# Mutating a minibinder against a Chloroflexota four helix bundle protein

A tyrosine flanked by two phenylalanines, near the start of a helix, is the landmark of this site on a four helix bundle protein from Chloroflexota. Facing it is an 88-residue minibinder. All structures and outcomes here are computed from models of the interface, and none is measured.

Target: MSELPYRRLEVWQKAMALAMEVLDLAETEGLARRFYFRDQMCAAAMSVPANIAEGNGRSTPLDYAAFLDRARGSLFELDTWLLAAGQRSYVPADAAAAFSPRIEELSAMLRSLAIQLRRKPSLDSRSPR

Starting binder: MKRKERLKKEVYEKGEELMKLFRKAEKNSNPEIMQKILILMVQLAELLDDLFDEIDDDFDDDDEDFVKNFKKYQKKYRKIFKKFFENQ

Predicted starting complex, target first:
């Protein structure tokens, strides 16, 4: 009751952690004057947890699932910017590549939850509304 | 042709190509179209960074018109772009 329910979601916690690490990577010297590139990368990163949180606050499971699809879309956009940043040497290639397994894991979690919501109207019992 | 004018031309050309690819992908997406879209997104971002560096050095009335028109394009293709990734 004293904590917003989406903050207890493992998927949201992982998305926030990922986003914060992307924001840290964005301060790399090679991106310092790439304002548009950096803004797009960081916006995609922050959109992932934002869409999870908004979906969790929706009144129906179908609305929630749709926001998880949007979160996955933002995650794929982020992957694109990260791979490009490494390939263009704006950031160390291994630093960019380190995100790939985490992006894959988070994508699978988001997909699985969206599928579950479309089969059932109920939400996770640990996240009461 | 001045560098700023060349960059504006390239931004418009790649932006139009990107819009064509998004419309094509909505009808019949495949790995080749996806790859072209991603390449153009990065190329456009790099061109915009270069162009805005030039605009910051020497802002004029033609630049104001460009910024206004670019905001229209950006809003349009961001909407299509988000839909494209949502369907992956």
């Amino acid at each position: 009751m004293s904590e917003l329910p989406y903050r207890r979601l493992e998927v949201w916690q992982k998305a926030m952690a990922l986003a914060m690490e992307v924001l840290d990577l964005a301060e790399t010297e090679g991106l310092a004057r790439r304002f548009y590139f950096r803004d797009q990368m960081c916006a995609a990163a922050m959109s992932v947890p934002a869409n999870i949180a908004e979906g969790n606050g929706r009144s129906t499971p179908l609305d929630y699932a749709a926001f998880l699809d949007r979160a996955r879309g933002s995650l794929f956009e982020l992957d694109t910017w990260l791979l490009a940043a490494g390939q263009r040497s704006y950031v160390p290639a291994d630093a960019a590549a380190a995100f790939s397994p985490r992006i894959e894991e988070l994508s699978a979690m988001l997909r699985s939850l969206a599928i579950q919501l479309r089969r059932k109207p109920s939400l996770d019992s640990r996240s009461p509304r | 042709m001045k560098r700023k004018e060349r960059l504006k031309k390239e931004v418009y050309e790649k932006g139009e190509e990107l819009m064509k690819l998004f419309r094509k992908a909505e009808k019949n997406s495949n790995p080749e179209i996806m790859q072209k879209i991603l390449i153009l997104m990065v190329q456009l971002a790099e061109l915009l960074d270069d162009l805005f560096d030039e605009i910051d050095d020497d802002f004029d009335d033609d630049d104001e018109d460009f910024v206004k028109n670019f905001k229209k394009y950006q809003k349009k293709y961001r909407k299509i772009f988000k839909k494209f990734f949502e369907n992956q």

Every mutation is in the binder, and each variant is compared with its parent, the best design so far.

## Asp49Tyr and Phe85Asn

Problem: Binder Asp49, in helix 2, packs against target Arg34 and Tyr36 and hydrogen-bonds to the backbone of Phe35, Tyr36 and Phe37. Binder Phe85, in helix 3, rests on target Gly73 and Phe76. What is the predicted effect of Asp49Tyr with Phe85Asn?

Solution: Negative, and strongly so. No reliable pose emerges, and the blame cannot be divided between the two mutations.

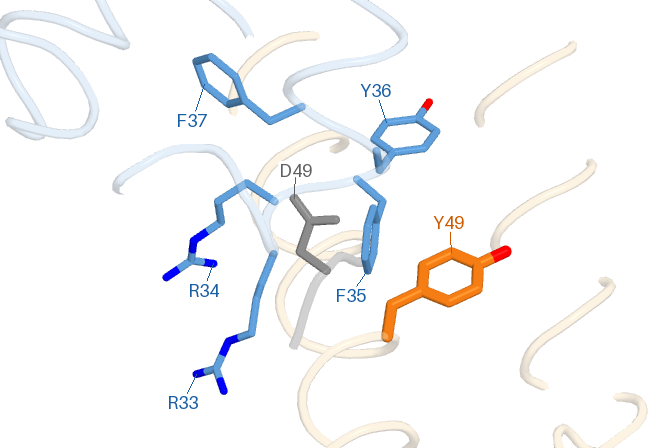
Asp49Tyr is laid onto the parent's pose near target Arg33 to Phe37, with the old side chain gray, the new one orange and target residues blue. Here and below, any dashes link polar atoms that lie close in one sampled model; the discussion ignores those that don't recur across predictions.

## Asp49Phe and Phe81Tyr

Problem: Asp49 holds the target backbone, while binder Phe81 lies against target Glu77. What does Asp49Phe with Phe81Tyr do to predicted affinity?

Solution: It reduces it sharply. The model cannot place the binder confidently, and either mutation could be responsible.

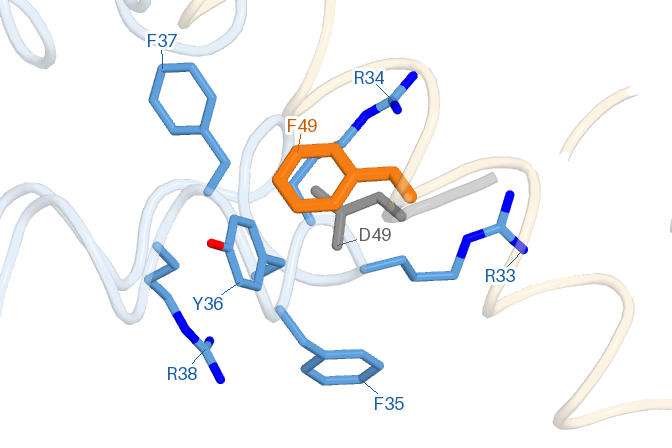
Asp49Phe is laid onto the parent's pose near target Arg33 to Arg38.

## Asp49Phe

Problem: Can we order Asp49Phe alone, replacing that backbone-bonding carboxylate, without worrying about losing binding?

Solution: No, predicted binding drops steeply, with no dependable pose. This mutation suffices, probably because a phenyl ring cannot accept hydrogen bonds from the backbone NH groups exposed where a helix begins.

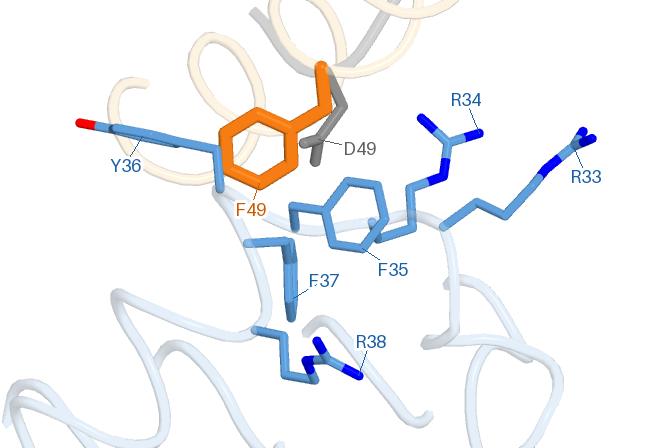
Asp49Phe is overlaid on the parent's pose beside target Arg33 to Arg38.

## Ala45Tyr

Problem: Binder Ala45, in helix 2, nestles against target Tyr36, Phe37 and Trp81. Does Ala45Tyr weaken or strengthen the modelled grip?

Solution: It weakens it. The tyrosine touches target Tyr36, Gln40 and Trp81, but binder Phe70 and Gln74 lose their packing and hydrogen bond, respectively, with Tyr36. The added bulk probably crowds helix 3 away.

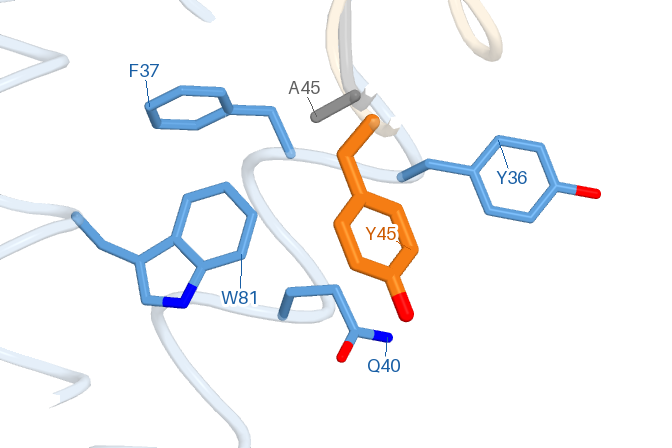
Ala45Tyr is shown with target Tyr36, Phe37, Gln40 and Trp81.

## Glu46Gln and Glu86Met

Problem: Binder Glu46 forms a salt bridge with target Arg88 and a hydrogen bond with Tyr90. Binder Glu86 pairs with target Arg70. Does Glu46Gln with Glu86Met give better predicted affinity than the parent has?

Solution: No, far poorer, and the pose is uncertain. Removing two charge pairs together may be costly, but neither mutation is isolated.

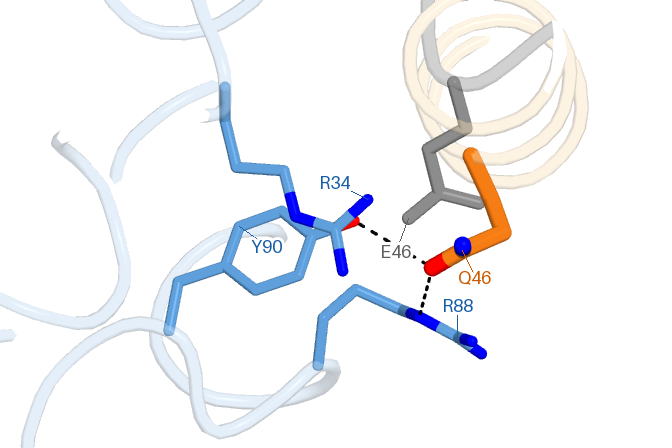
Glu46Gln is shown with target Arg34, Arg88 and Tyr90.

## Val42Ala and Ala45Glu

Problem: Binder Val42 touches target Ala84, and Ala45 sits among the target's aromatic rings. Does Val42Ala with Ala45Glu improve complementarity?

Solution: No, predicted binding worsens greatly, and no convincing complex forms. A larger, charged residue among those rings is a plausible cause, though trimming the valine may contribute.

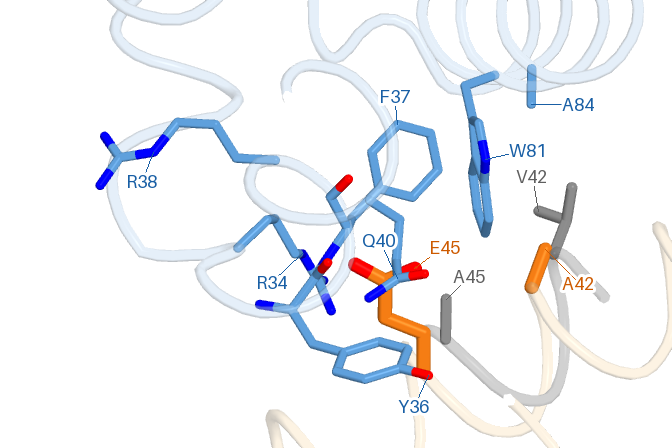
Ala45Glu and Val42Ala are laid onto the parent's pose near target Tyr36, Phe37, Trp81 and Ala84.

## Asp49Ser

Problem: Asp49Ser puts a small hydroxyl where the carboxylate meets the target backbone. What is the predicted effect?

Solution: Strongly negative, without a trustworthy pose. Polarity alone seems insufficient, since serine lacks aspartate's reach, charge and second oxygen.

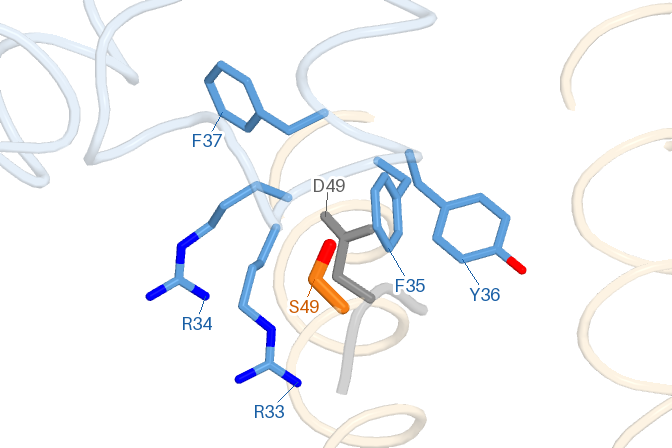
Asp49Ser is shown with target Arg33 to Phe37.

## Asp49Ile

Problem: Asp49 also packs against target Arg34 and Tyr36. What does the branched hydrocarbon of Asp49Ile do to predicted affinity?

Solution: It reduces it greatly, leaving the pose unresolved. Hydrophobic packing apparently cannot replace the hydrogen bonds.

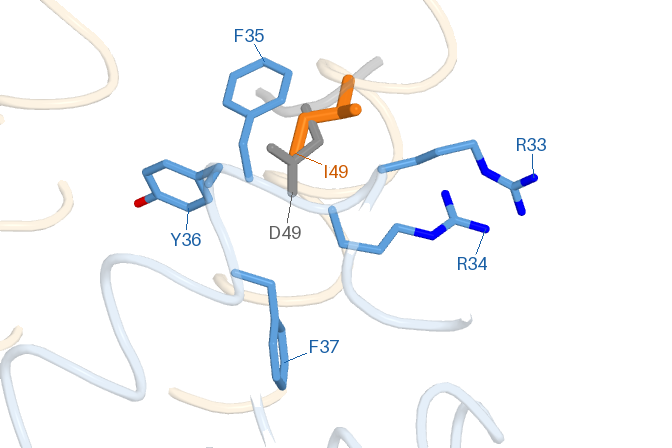
Asp49Ile appears beside target Arg33 to Phe37.

## Asp49Leu

Problem: Leucine resembles aspartate in outline. Can we order Asp49Leu, facing the same target backbone, and expect to keep binding?

Solution: No, binding likely drops, although less than with isoleucine. The pose is again uncertain, so contacts cannot explain the milder loss. Shape without the carboxylate appears inadequate.

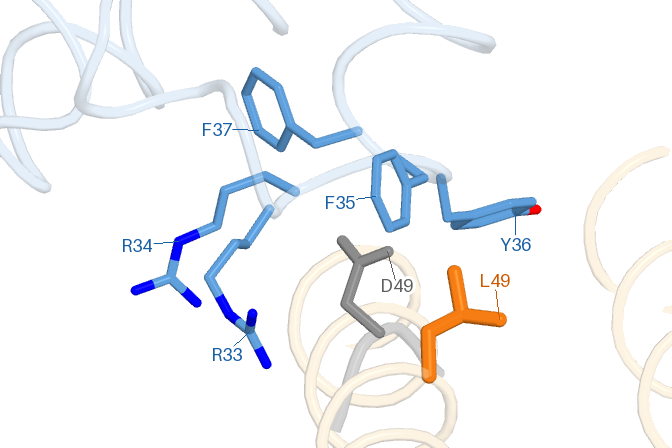
Asp49Leu is drawn with target Arg33 to Phe37.

## Glu86Pro and Gln88Pro

Problem: Binder Glu86 pairs with target Arg70, and the binder's terminal Gln88 grazes target Arg72. Does Glu86Pro with Gln88Pro weaken or strengthen the grip?

Solution: Neither, the predicted grip is essentially unchanged. The prolines make no lasting contact, and binder Gln74, Arg78 and Phe85 lose links to target Tyr36, Glu77 and Phe76, respectively. The contacts do not explain this tolerance, but the Arg70 salt bridge looks dispensable.

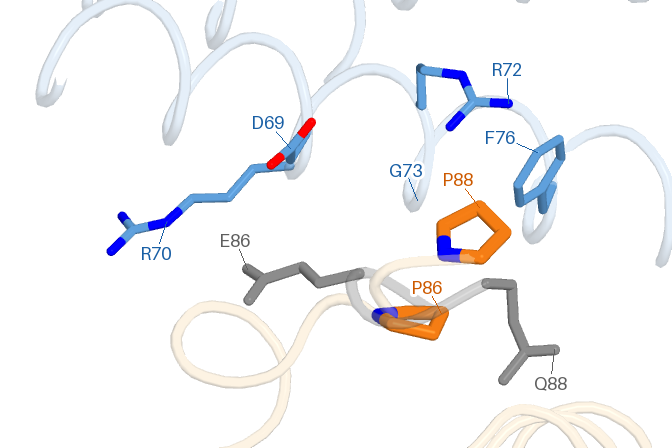
Glu86Pro and Gln88Pro are shown near target Arg70, Arg72 and Phe76.

## Leu40Val

Problem: Binder Leu40, in helix 2, has no steady contact with the target. Does Leu40Val beat the parent's predicted affinity?

Solution: No, it is about equal, and the parent stays. Valine is equally uninvolved. Binder Met41 gains target Thr80 and binder Val42 gains target Arg88, while Asp49 loses its bond to target Phe37. These shifts may cancel.

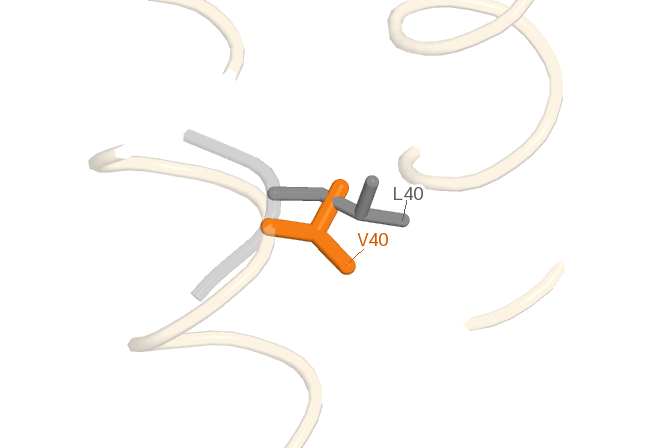
Leu40Val is shown with no target residue close enough to draw.

## Met34Leu

Problem: Binder Met34, also in helix 2, makes no consistent target contact. Does Met34Leu improve complementarity?

Solution: Yes, predicted binding improves, and this variant becomes the parent. Leucine also stays off the target. Binder Glu46 gains a backbone hydrogen bond with target Arg34, and binder Phe70 meets target Gln40. Binder Gln74 loses its bond to target Tyr36, and Phe81 leaves target Glu77. The benefit is presumably indirect, perhaps through how the helices settle.

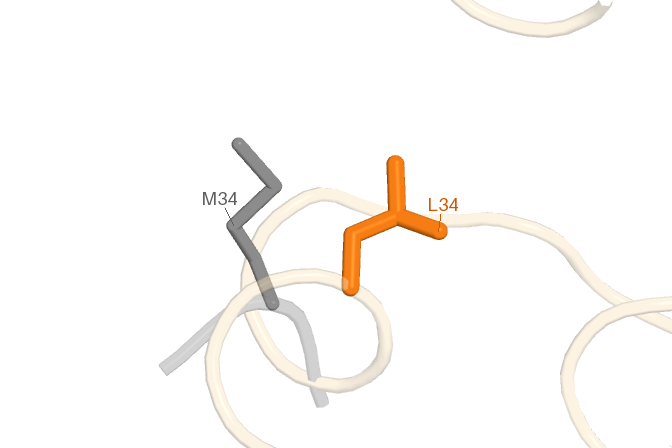
Met34Leu is shown with the earlier binder laid onto the variant's pose and no target residue near enough to draw.

## Glu46Ile

Problem: Binder Glu46 now packs on target Phe37 and Arg88, pairs with Arg88's charge, hydrogen-bonds to Tyr90 and has that backbone bond with Arg34. What is the predicted effect of Glu46Ile?

Solution: Positive, and it joins Met34Leu in the parent. Isoleucine keeps the backbone bond and packs against target Phe37, Arg88 and Tyr90. Two rings and arginine's aliphatic stem probably suit a hydrophobic partner well enough to outweigh the lost salt bridge and hydrogen bond.

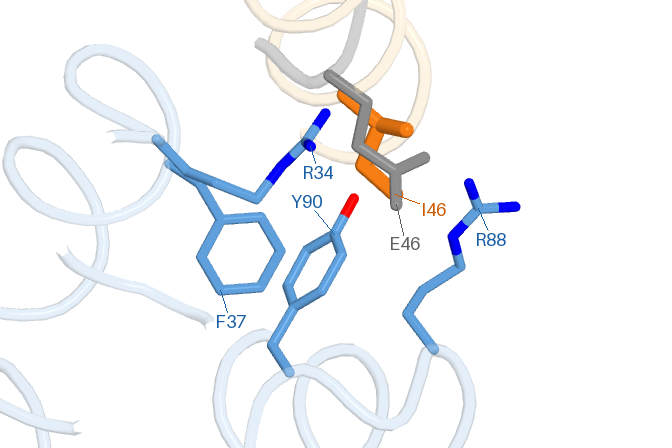
Glu46Ile is shown with target Arg34, Phe37, Arg88 and Tyr90.

## Gln74Asn and Lys82Glu

Problem: In helix 3, binder Gln74 rests on target Gln40, and Lys82 lies against the like-charged target Arg70. What does Gln74Asn with Lys82Glu do to predicted affinity?

Solution: It reduces it. Both new residues only brush those partners, so the charge reversal yields no salt bridge. Binder Ile46 and Asp49 lose polar links to target Arg34, and binder Tyr77 loses its hydrogen bond to target Glu77, suggesting a wider shift.

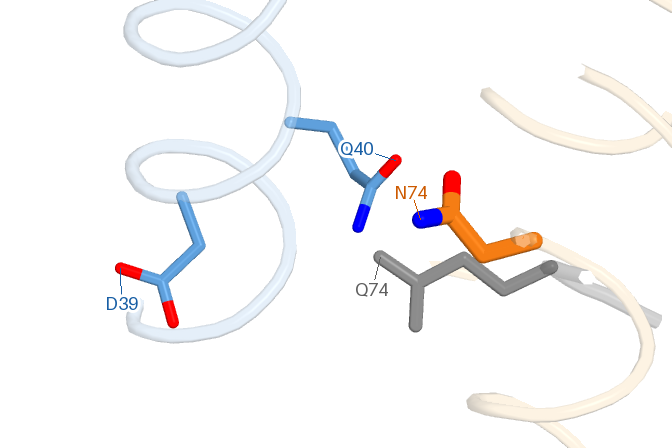
Gln74Asn is shown with target Asp39 and Gln40.

## Asp49Gly

Problem: In this parent, Asp49 adds a salt bridge with target Arg34 to its backbone bonds. Can we order Asp49Gly without worrying about losing binding?

Solution: No, predicted binding falls heavily. Glycine scarcely reaches Arg34, and new salt bridges from binder Asp50 and Asp53 to target Arg88 and Arg34 do not compensate. With no bulk added, the missing carboxylate is the likely cause, though glycine may also loosen the helix.

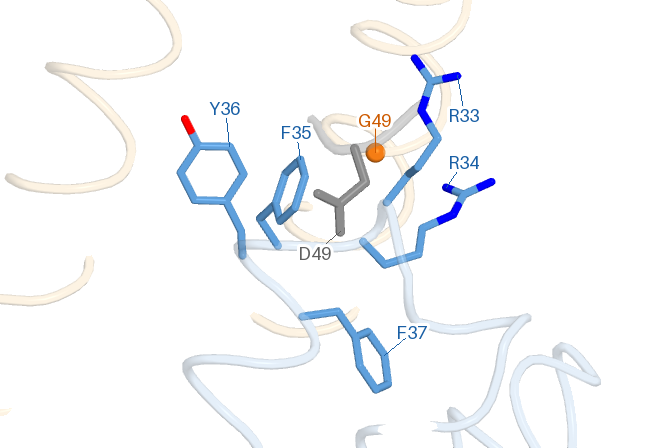
Asp49Gly is shown beside target Arg33 to Phe37.

## Leu38Thr

Problem: Binder Leu38, in helix 2, packs against target Glu77 and Thr80. Does Leu38Thr weaken or strengthen the modelled grip?

Solution: It weakens it greatly. Threonine reaches only Thr80, although binder Phe81 picks up target Gly73. A shorter, more polar side chain probably leaves this patch poorly filled.

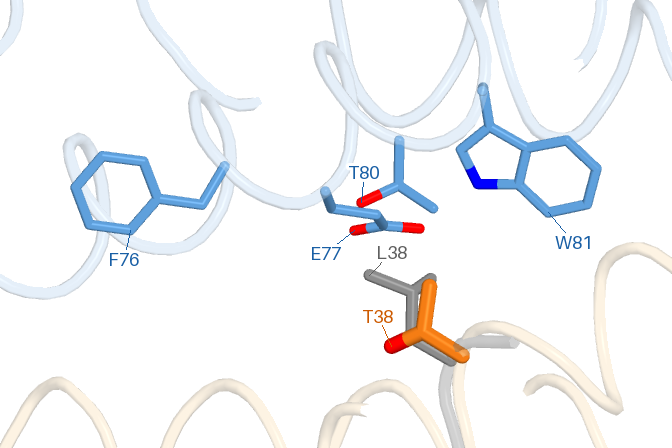
Leu38Thr is shown with target Phe76, Glu77, Thr80 and Trp81.

## Ala45Ile

Problem: Binder Ala45 now touches target Tyr36 and Trp81. Does Ala45Ile give better predicted affinity than the parent has?

Solution: No, much poorer. Isoleucine adds contacts with target Phe37 and Gln40, but binder Phe70, Gln74 and Tyr77 lose their links to target Tyr36, Gln40 and Glu77, respectively. Like tyrosine, it seems to wedge helix 3 away.

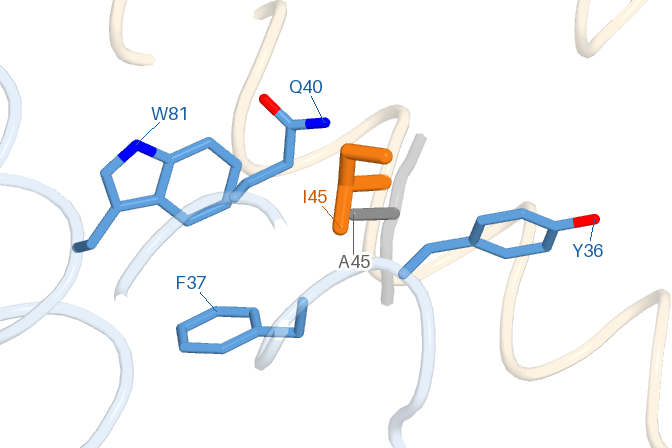
Ala45Ile is shown with target Tyr36, Phe37, Gln40 and Trp81.

## Gln88Asn

Problem: The binder's terminal Gln88 now grazes target Asp69. Does Gln88Asn improve complementarity?

Solution: No, predicted binding is about the same, and the parent stays. Asparagine makes the same glancing contact, so this position probably contributes little.

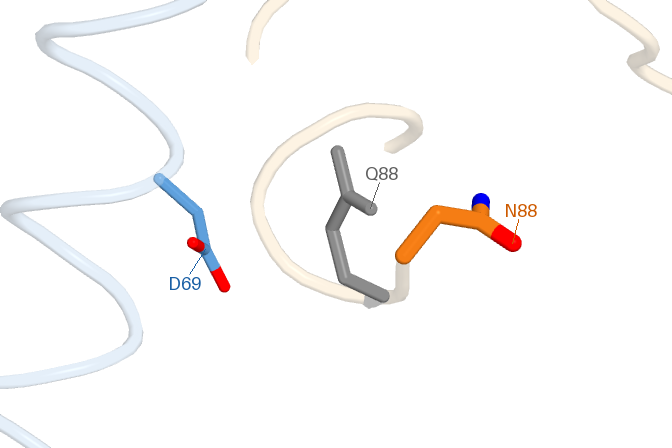
Gln88Asn is shown with target Asp69.

## Gln74Asn and Lys82Ala

Problem: Binder Gln74 still rests on target Gln40, and Lys82 still sits by target Arg70. What is the predicted effect of Gln74Asn with Lys82Ala?

Solution: Positive, and both are kept. Asn74 hydrogen-bonds to Gln40, while Ala82 packs on Arg70 without charge repulsion. The Lys82Glu variant had the same parent and also carried Asn74, so alanine outperforms glutamate here, perhaps by fitting more closely. The gain over the parent cannot be assigned to either mutation alone.

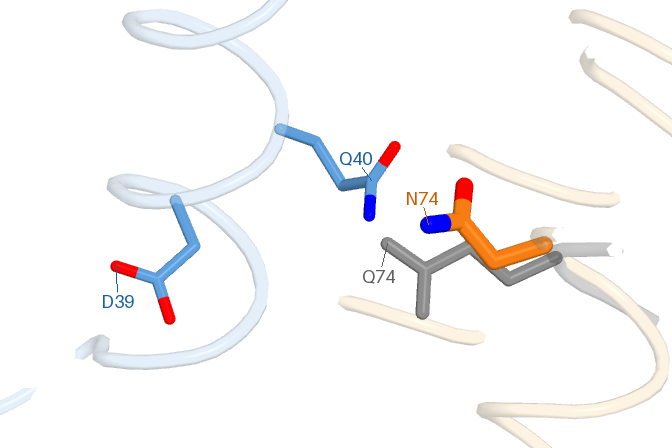
Gln74Asn is drawn beside target Asp39 and Gln40.

## The resulting design

The best design carries Met34Leu, Glu46Ile, Gln74Asn and Lys82Ala. Its modelled interface is confident, and its predicted binding is far better than that of the starting binder.

Final binder: MKRKERLKKEVYEKGEELMKLFRKAEKNSNPEILQKILILMVQLAILLDDLFDEIDDDFDDDDEDFVKNFKKYNKKYRKIFAKFFENQ

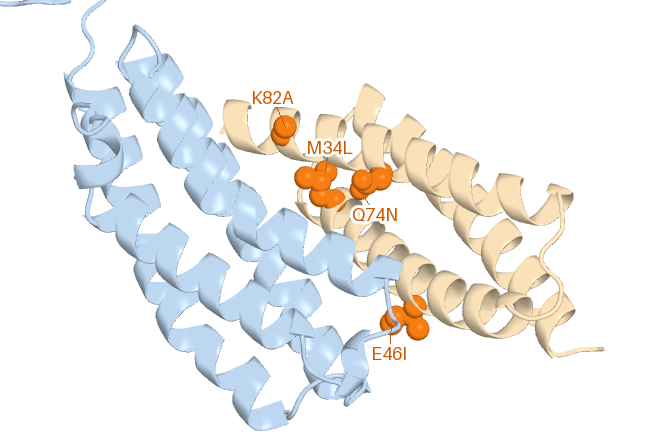
The whole final complex is shown with the target pale blue, the binder pale orange and the side chains that differ from the start as orange spheres.

## What this target wants

The predictions favor aspartate at binder position 49, bonding to the backbone of target Phe35 to Phe37 and pairing with Arg34. Every replacement tried fares worse. Around it, helix 2 does best with a small alanine at 45 against target Tyr36 and Trp81, a hydrophobic isoleucine at 46 against target Phe37, Arg88 and Tyr90, and leucine at 38 against target Thr80. Away from the interface, leucine is preferred to methionine at binder position 34.

On helix 3, the models favor asparagine at 74 together with alanine at 82, facing target Gln40 and Arg70. Binder Phe70, Tyr77, Arg78 and Phe85 also contact the target, though none is tested alone. The binder's tail and position 40 tolerate the changes tried.

The predictions argue against losing the carboxylate at 49, adding bulk at 45, putting a short polar residue at 38, or assuming that a target arginine always wants an acidic partner.